Mutational analysis of a minibinder against a blue copper domain protein

The target was a blue (type 1) copper domain-containing protein from Actinomycetota.

Target sequence: MKRLLSFSASVALLAACGGGGTSTPAETLPTGATVIKAVQSLRFDAKTYGPFAAGDIVIGYKNEDSVRHTLIIAKDNTKVPNFKLVIGQNGAVDSGTVTLDAGTYTLLCDVPGHSNMKATLTVE

Starting binder sequence: QLILEIRKFLNQFLENIILDLIDAIVEAEAAAAGGGETYEQGMSRKERYLRMLQPYKNRIIRRIIRIVRRLQ

Here is the predicted structure of the unmutated complex.
Amino acid sequence: MKRLLSFSASVALLAACGGGGTSTPAETLPTGATVIKAVQSLRFDAKTYGPFAAGDIVIGYKNEDSVRHTLIIAKDNTKVPNFKLVIGQNGAVDSGTVTLDAGTYTLLCDVPGHSNMKATLTVE
Amino acid sequence: QLILEIRKFLNQFLENIILDLIDAIVEAEAAAAGGGETYEQGMSRKERYLRMLQPYKNRIIRRIIRIVRRLQ
């Protein structure tokens, strides 16, 4: 069971915020995780990702752009609950595990103004 | 030069805090409304809240920079 969003879970999402004026928090990405990169011009580093096997998927996220980016997953205009990665500045990393059934999903950045930042994620 | 670097840091630092707060507020509002809100509806509120808070962020930065200049 994934933890419900709470202020405790928000603390993990805020890690990148606290590092803005100091060195970027240096979290390592999980070994073997697929790493998605946010890159300049408000884009992900690919237009498609996968296919992944249905079940638990470990996703890494790295900021190679100069501004904040997030990563959420949607299917049919509905956000997959309890999954969001946040990378607040250049060099920031985040990671998490999401459980997905087979299907085609959209990866999005939900920072205001980044609505064209999208990619396709396939699960089979 | 130092003032410019402090301003860049403050802007990024405060923007991240504001966006995390906005995310938390919009998520709580969606939950209170029973979860029927689309991704796009949540995004629209985030955009509005960010626009409302930008002047306050900028005011805070200016006040801090004024203090820093007086200490130099």

All structures and binding outcomes described here came from computation, and none from experiment.

The first design changed the binder's methionine 43 to leucine, and the prediction was essentially unchanged. In the second helix, Met43 had rested against Asp110 and Val111 of the target, whereas leucine reached only Asp110. The contact with Val111 therefore appeared to matter little, and the starting sequence remained the running best.

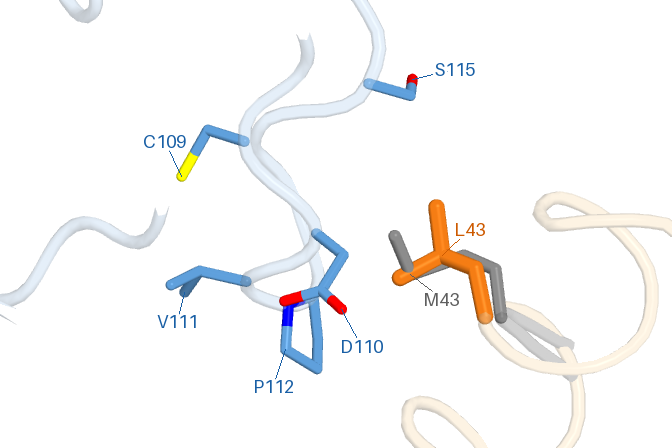
Methionine 43 to leucine near target Asp110, Val111 and Pro112, with the old side chain in gray, the new one in orange and the target's residues in blue. Dashes in these pictures mark polar contacts in a single prediction; some don't hold up in repeat predictions, and the text doesn't count them.

Mutating glutamine 12 to leucine, in the first helix, greatly improved the modelled interface. The glutamine had formed a hydrogen bond to the backbone of target Gly88 and lain against Gln89. Leucine gave up that bond, kept the contact with Gln89 and also reached target Val67, while the binder's Asn16 settled against target Arg68. A nonpolar side chain beside the valine was probably worth more than a hydrogen bond for which water could compete. This design became the running best.

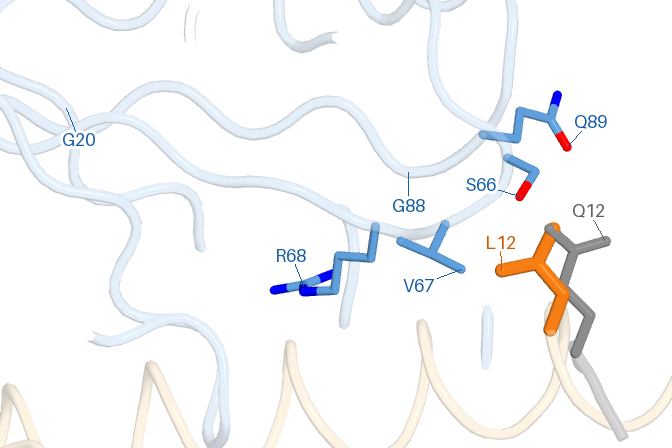
Glutamine 12 to leucine, with target Val67, Arg68, Gly88 and Gln89.

Changing leucine 19 to glutamate was predicted to impair binding severely. From the first helix, Leu19 had touched both Arg68 and Pro112 of the target. Glutamate stayed against Arg68 and formed a salt bridge with it, but lost Pro112. Neither that bridge nor a new hydrogen bond from binder Lys46 to the backbone of target Asp110 compensated, which suggested that the site needed nonpolar cover for the proline ring. Leu19 was retained.

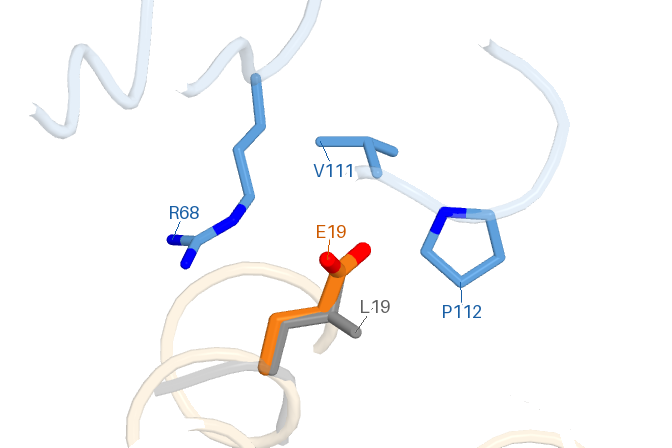
Leucine 19 to glutamate beside target Arg68, Val111 and Pro112, with the earlier binder superimposed on the new pose.

The next design combined leucine 12 to serine with leucine 50 to methionine and came out far behind in the prediction. Ser12 made no lasting contact where leucine had met target Val67 and Gln89, and binder Asn16 no longer lay against target Arg68. In the second helix, Met50 touched target Pro112 as leucine had. The lost contacts pointed to position 12, although the two mutations were not tested separately. Neither was kept.

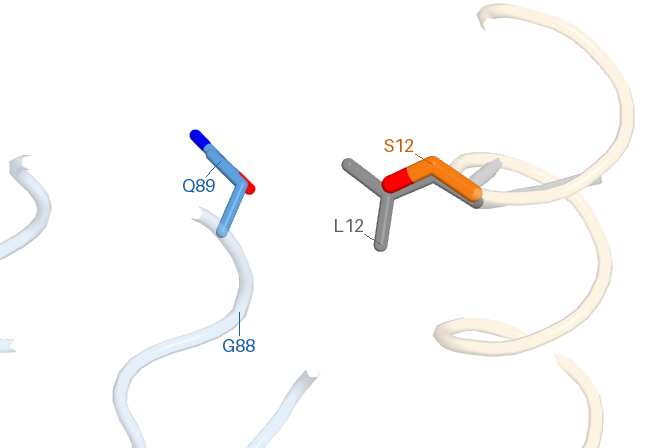
Leucine 12 to serine near target Gly88 and Gln89, with the earlier binder superimposed on the new pose.

With lysine 46 changed to histidine, the design was less likely to bind, by the model. Lys46, in the second helix, had formed a salt bridge with target Asp110 despite lying near the positive charge of target Lys84. Histidine instead touched target Pro112, and the binder shifted. Binder Leu19, Asp23 and Glu27 gained interactions with target Arg68, Lys84 and Lys79, respectively, but binder Leu12 lost target Gln89 and binder Asn16 lost its hold on Arg68. The shorter, mostly neutral histidine probably could not replace the charge pairing, and the lysine stayed.

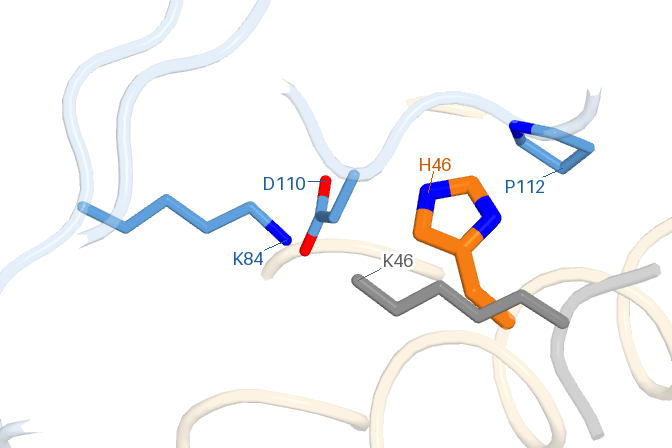
Lysine 46 to histidine, with target Lys84, Asp110 and Pro112.

When asparagine 16 was mutated to glycine, the modelled interface deteriorated sharply. Asn16 had fitted against target Arg68 and Gly88, hydrogen bonding to the arginine and to the glycine backbone. Without a side chain, this position only grazed Arg68, and binder Leu12 lost contact with target Gln89. Glycine may also have loosened the first helix, since it favors a flexible backbone. The mutation was discarded.

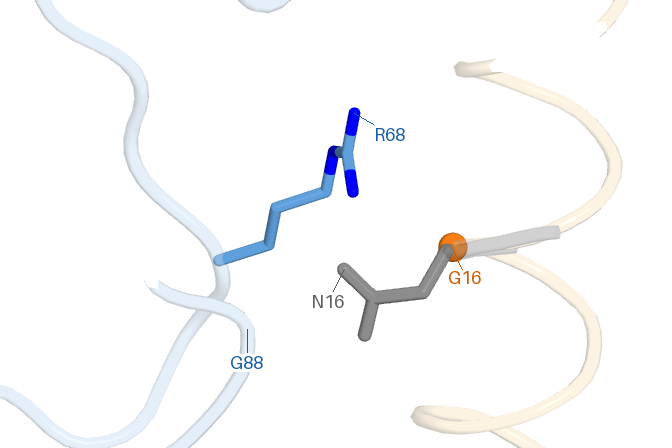
Asparagine 16 to glycine, with target Arg68 and Gly88.

Mutating leucine 50 to tyrosine was predicted to improve binding. Both residues lay against target Pro112, and with tyrosine present the binder's Lys46 also met that proline. Aromatic rings often stack favorably on proline, which may explain the gain from an unchanged partner. The design, carrying Leu12 and Tyr50, became the running best.

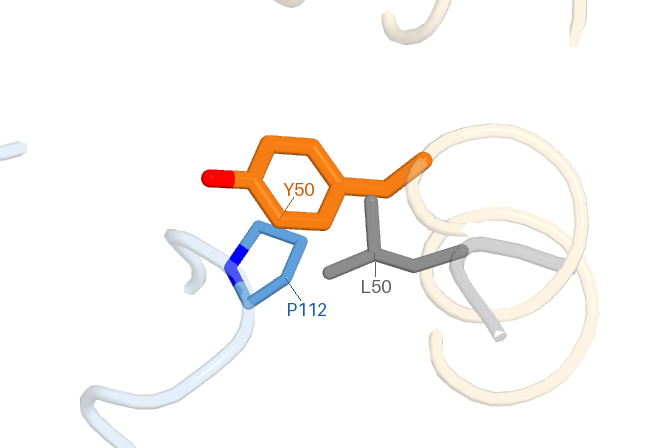
Leucine 50 to tyrosine, with target Pro112.

Aspartate 20 to glutamate, together with tyrosine 39 to lysine, made the design far less likely to bind, by the model. Asp20, in the first helix, had formed a salt bridge with target Arg68, and Tyr39, in the second, had covered target Ile72, Leu108 and Asp110. The mutant could not be placed reliably on the target, so its contacts were unknown. A longer acid may have disturbed the bridge, or a charge may have suited the nonpolar strand residues poorly. Both mutations were dropped.

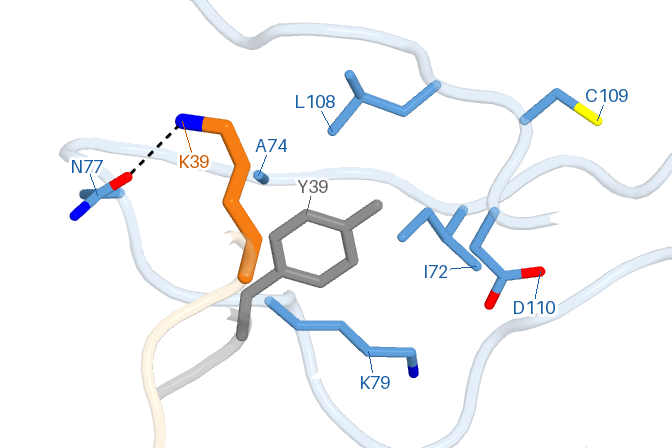
Tyrosine 39 to lysine, with target Ile72, Asn77, Lys79, Leu108 and Asp110.

Changing alanine 24 to isoleucine left the prediction about level. Neither side chain at this first-helix position made steady contact with the target, so the added bulk apparently had nothing to engage. The running best was unchanged.

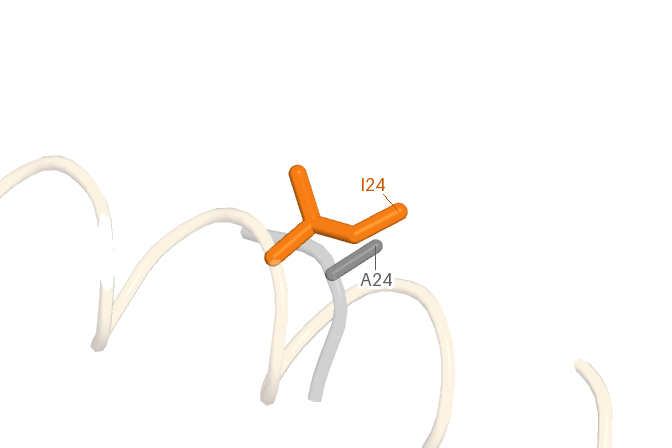
Alanine 24 to isoleucine, with no target residue near enough to be drawn.

Tyrosine 56 to histidine was expected neither to help nor to hurt. The binder moved on the target, but this second-helix position had no persistent partner there before or after the mutation. Tyr56 was retained.

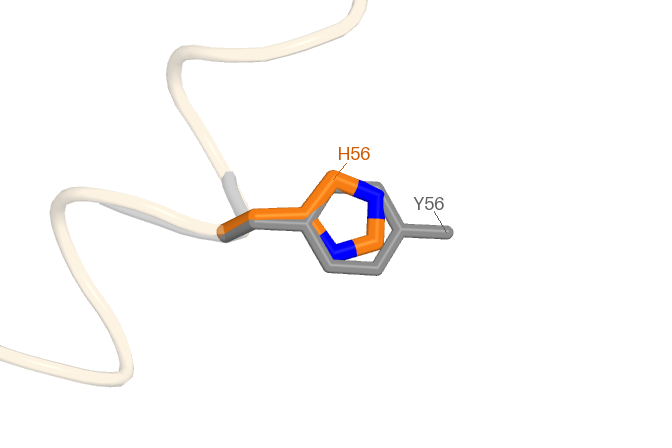
Tyrosine 56 to histidine, with the earlier binder superimposed on the new pose and no target residue in range.

A design pairing glycine 42 to glutamate with glutamate 47 to serine came out ahead in the prediction. Where Gly42 had made no steady contact, Glu42 formed a salt bridge with target Lys79, although it also approached the like charge of target Asp110. Position 47 only brushed target Pro112 in either form. As the binder shifted, its Tyr39 reached target Asn77 and Lys79, the backbone of its Glu40 hydrogen bonded to Asn77, and its Met43 lost a contact with Pro112. The new bridge was a plausible contributor, but this comparison could not divide the credit. Both second-helix mutations entered the running best.

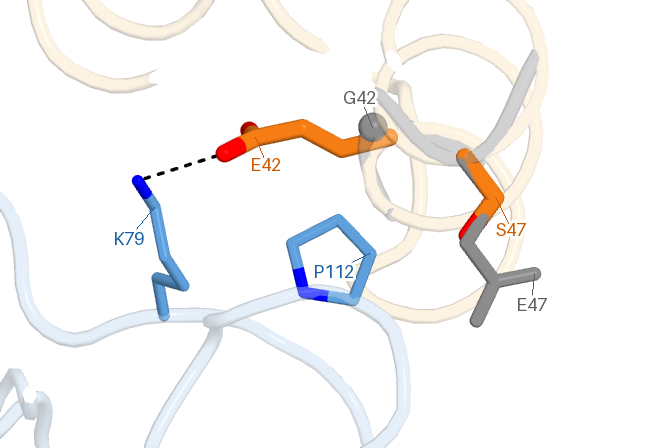
Glycine 42 to glutamate and glutamate 47 to serine near target Lys79 and Pro112, with the earlier binder superimposed on the new pose.

Leucine 12 to threonine, combined with tyrosine 50 to phenylalanine, was expected to hurt binding greatly. Thr12 merely skimmed target Ser66, Gly88 and Gln89 and did not reach Val67, while Phe50 remained against target Pro112. Binder Tyr39 and Glu40 lost interactions with target Asn77, and binder Lys46 parted from Pro112. As with serine, a small polar residue seemed a poor substitute for Leu12, although removing the tyrosine hydroxyl may also have mattered. Neither mutation was carried forward.

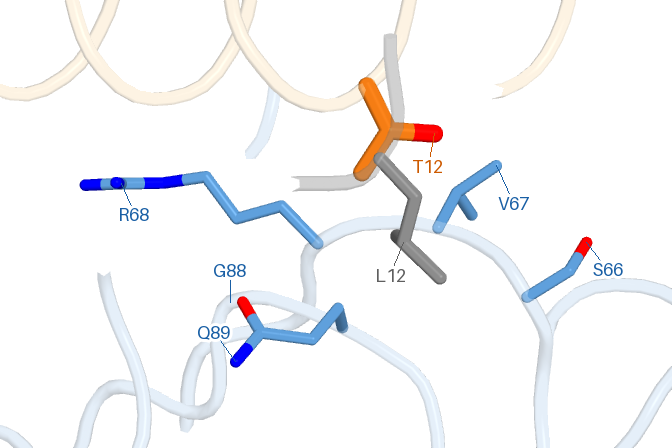
Leucine 12 to threonine, with target Ser66, Val67, Gly88 and Gln89.

After methionine 43 was mutated to histidine, the modelled interface was about as good as before. Histidine kept the contact with target Asp110 and added a hydrogen bond to its backbone, and in the shifted pose binder Glu42 no longer lay close to that aspartate. The contacts did not explain why these changes brought no gain. Met43 stayed in the running best.

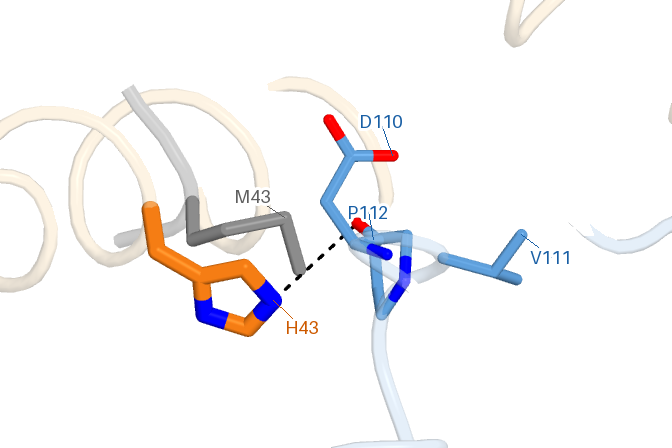
Methionine 43 to histidine, with target Asp110, Val111 and Pro112.

Changing alanine 28 to tyrosine made no appreciable difference to predicted binding. Even the large aromatic side chain found no steady target contact from this part of the first helix, and the alanine was kept.

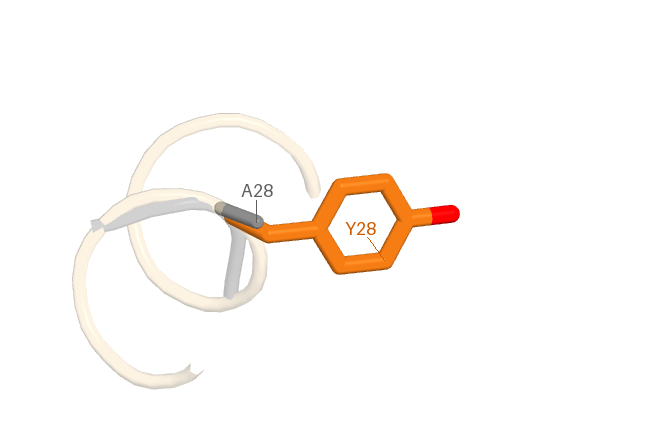
Alanine 28 to tyrosine, with the earlier binder superimposed on the new pose and no target residue in range.

With tyrosine 39 changed to asparagine and lysine 46 to threonine, the modelled interface deteriorated. Asn39 preserved the hydrogen bond between its backbone and that of target Asn77, but lost the tyrosine's broad contact with target Ile72, Asn77, Lys79, Leu108 and Asp110. Thr46 still touched target Pro112 but could not form the salt bridge with Asp110, and the pose changed. Either loss could have accounted for the result, and both mutations were set aside.

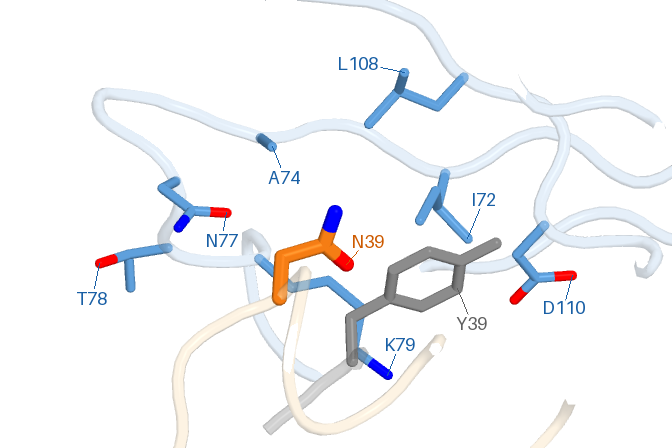
Tyrosine 39 to asparagine, with target Ile72, Asn77, Lys79, Leu108 and Asp110.

The mutation of isoleucine 25 to tyrosine came out roughly even in the prediction. Although the binder repositioned, neither residue at this first-helix site engaged the target consistently. The running best stood.

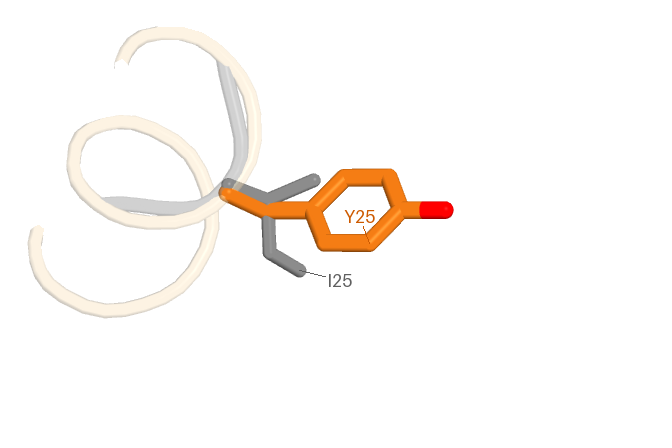
Isoleucine 25 to tyrosine, with the earlier binder superimposed on the new pose and no target residue in range.

Mutating glutamate 42 to tyrosine was predicted to impair binding. Tyrosine gave up the salt bridge with target Lys79, instead lying against Lys79 and Asp110 and hydrogen bonding to target Lys84 and Asp110. In the altered pose, binder Lys46 gained interactions with Asp110, but binder Tyr39 lost Lys79 and Asp110, and binder Glu40 lost its backbone bond to target Asn77. The new contacts apparently did not repay those they displaced, so Glu42 was retained.

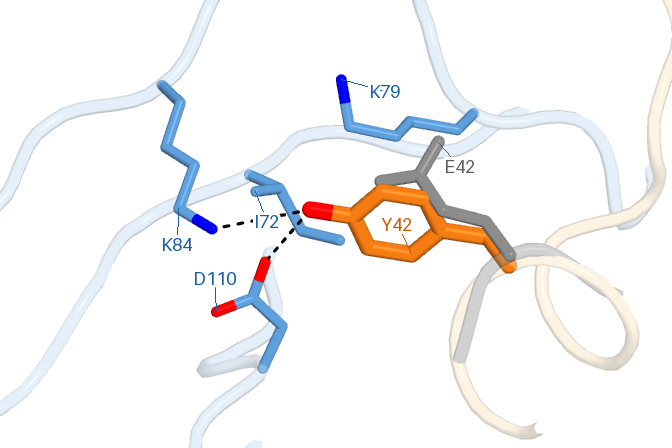
Glutamate 42 to tyrosine near target Ile72, Lys79, Lys84 and Asp110, with the earlier binder superimposed on the new pose.

Changing glutamate 42 to lysine put the design far behind in the prediction. Lys42 found no stable partner, and binder Tyr39, Glu40 and Lys46 lost interactions with target Lys79, Asn77 and Pro112, respectively. Reversing the charge probably turned attraction to Lys79 into repulsion, consistent with the smaller penalty for neutral tyrosine. The mutation was not adopted.

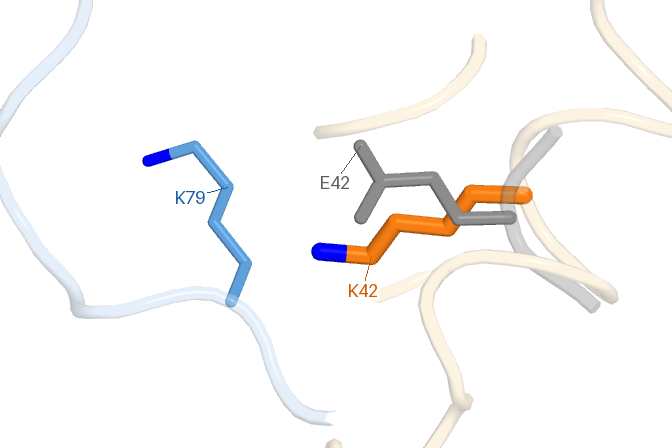
Glutamate 42 to lysine, with target Lys79.

The best design overall carried glutamine 12 to leucine, glycine 42 to glutamate, glutamate 47 to serine and leucine 50 to tyrosine. It came out far ahead of the starting binder in the prediction, and its interface was modelled with confidence.

Final binder sequence: QLILEIRKFLNLFLENIILDLIDAIVEAEAAAAGGGETYEQEMSRKSRYYRMLQPYKNRIIRRIIRIVRRLQ

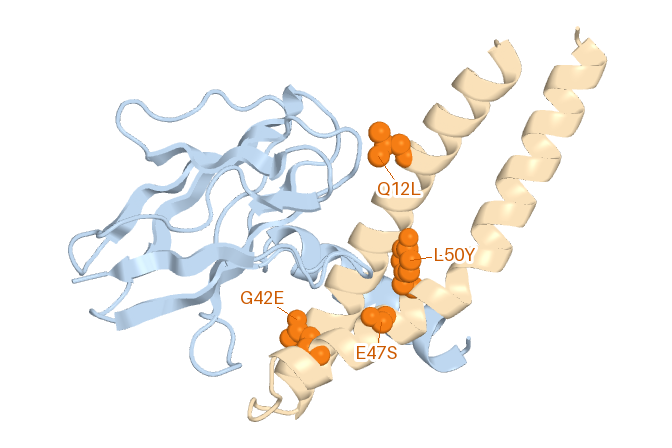
The whole final complex, with the target in pale blue, the binder in pale orange and the side chains that differ from the start as orange spheres.

Along the binder's first helix, the predictions favored nonpolar leucines at position 12, against target Val67 and Gln89, and at position 19, against target Arg68 and Pro112. Between them they favored an asparagine at position 16, hydrogen bonded to target Arg68 and Gly88. Binder Asp20, Asp23 and Glu27 supplied negative charges for the target's Arg68, Lys84 and Lys79, although none was mutated alone.

Along the second helix, the predictions favored an acid at position 42 for target Lys79, a lysine at 46 for target Asp110 and a tyrosine at 50 for target Pro112. A large aromatic residue at 39, covering target Ile72 and Leu108, also seemed preferred, on the evidence of paired mutations only. Position 43 tolerated leucine and histidine, the contribution of Ser47 was unresolved, and mutations at the noncontacting positions 24, 25, 28 and 56 offered no gain. The predictions argued against glycine at 16, a negative charge at 19, a positive charge at 42 and, less directly, small polar residues at 12. An added hydrogen bond or salt bridge was not enough when it came at the expense of these preferred contacts.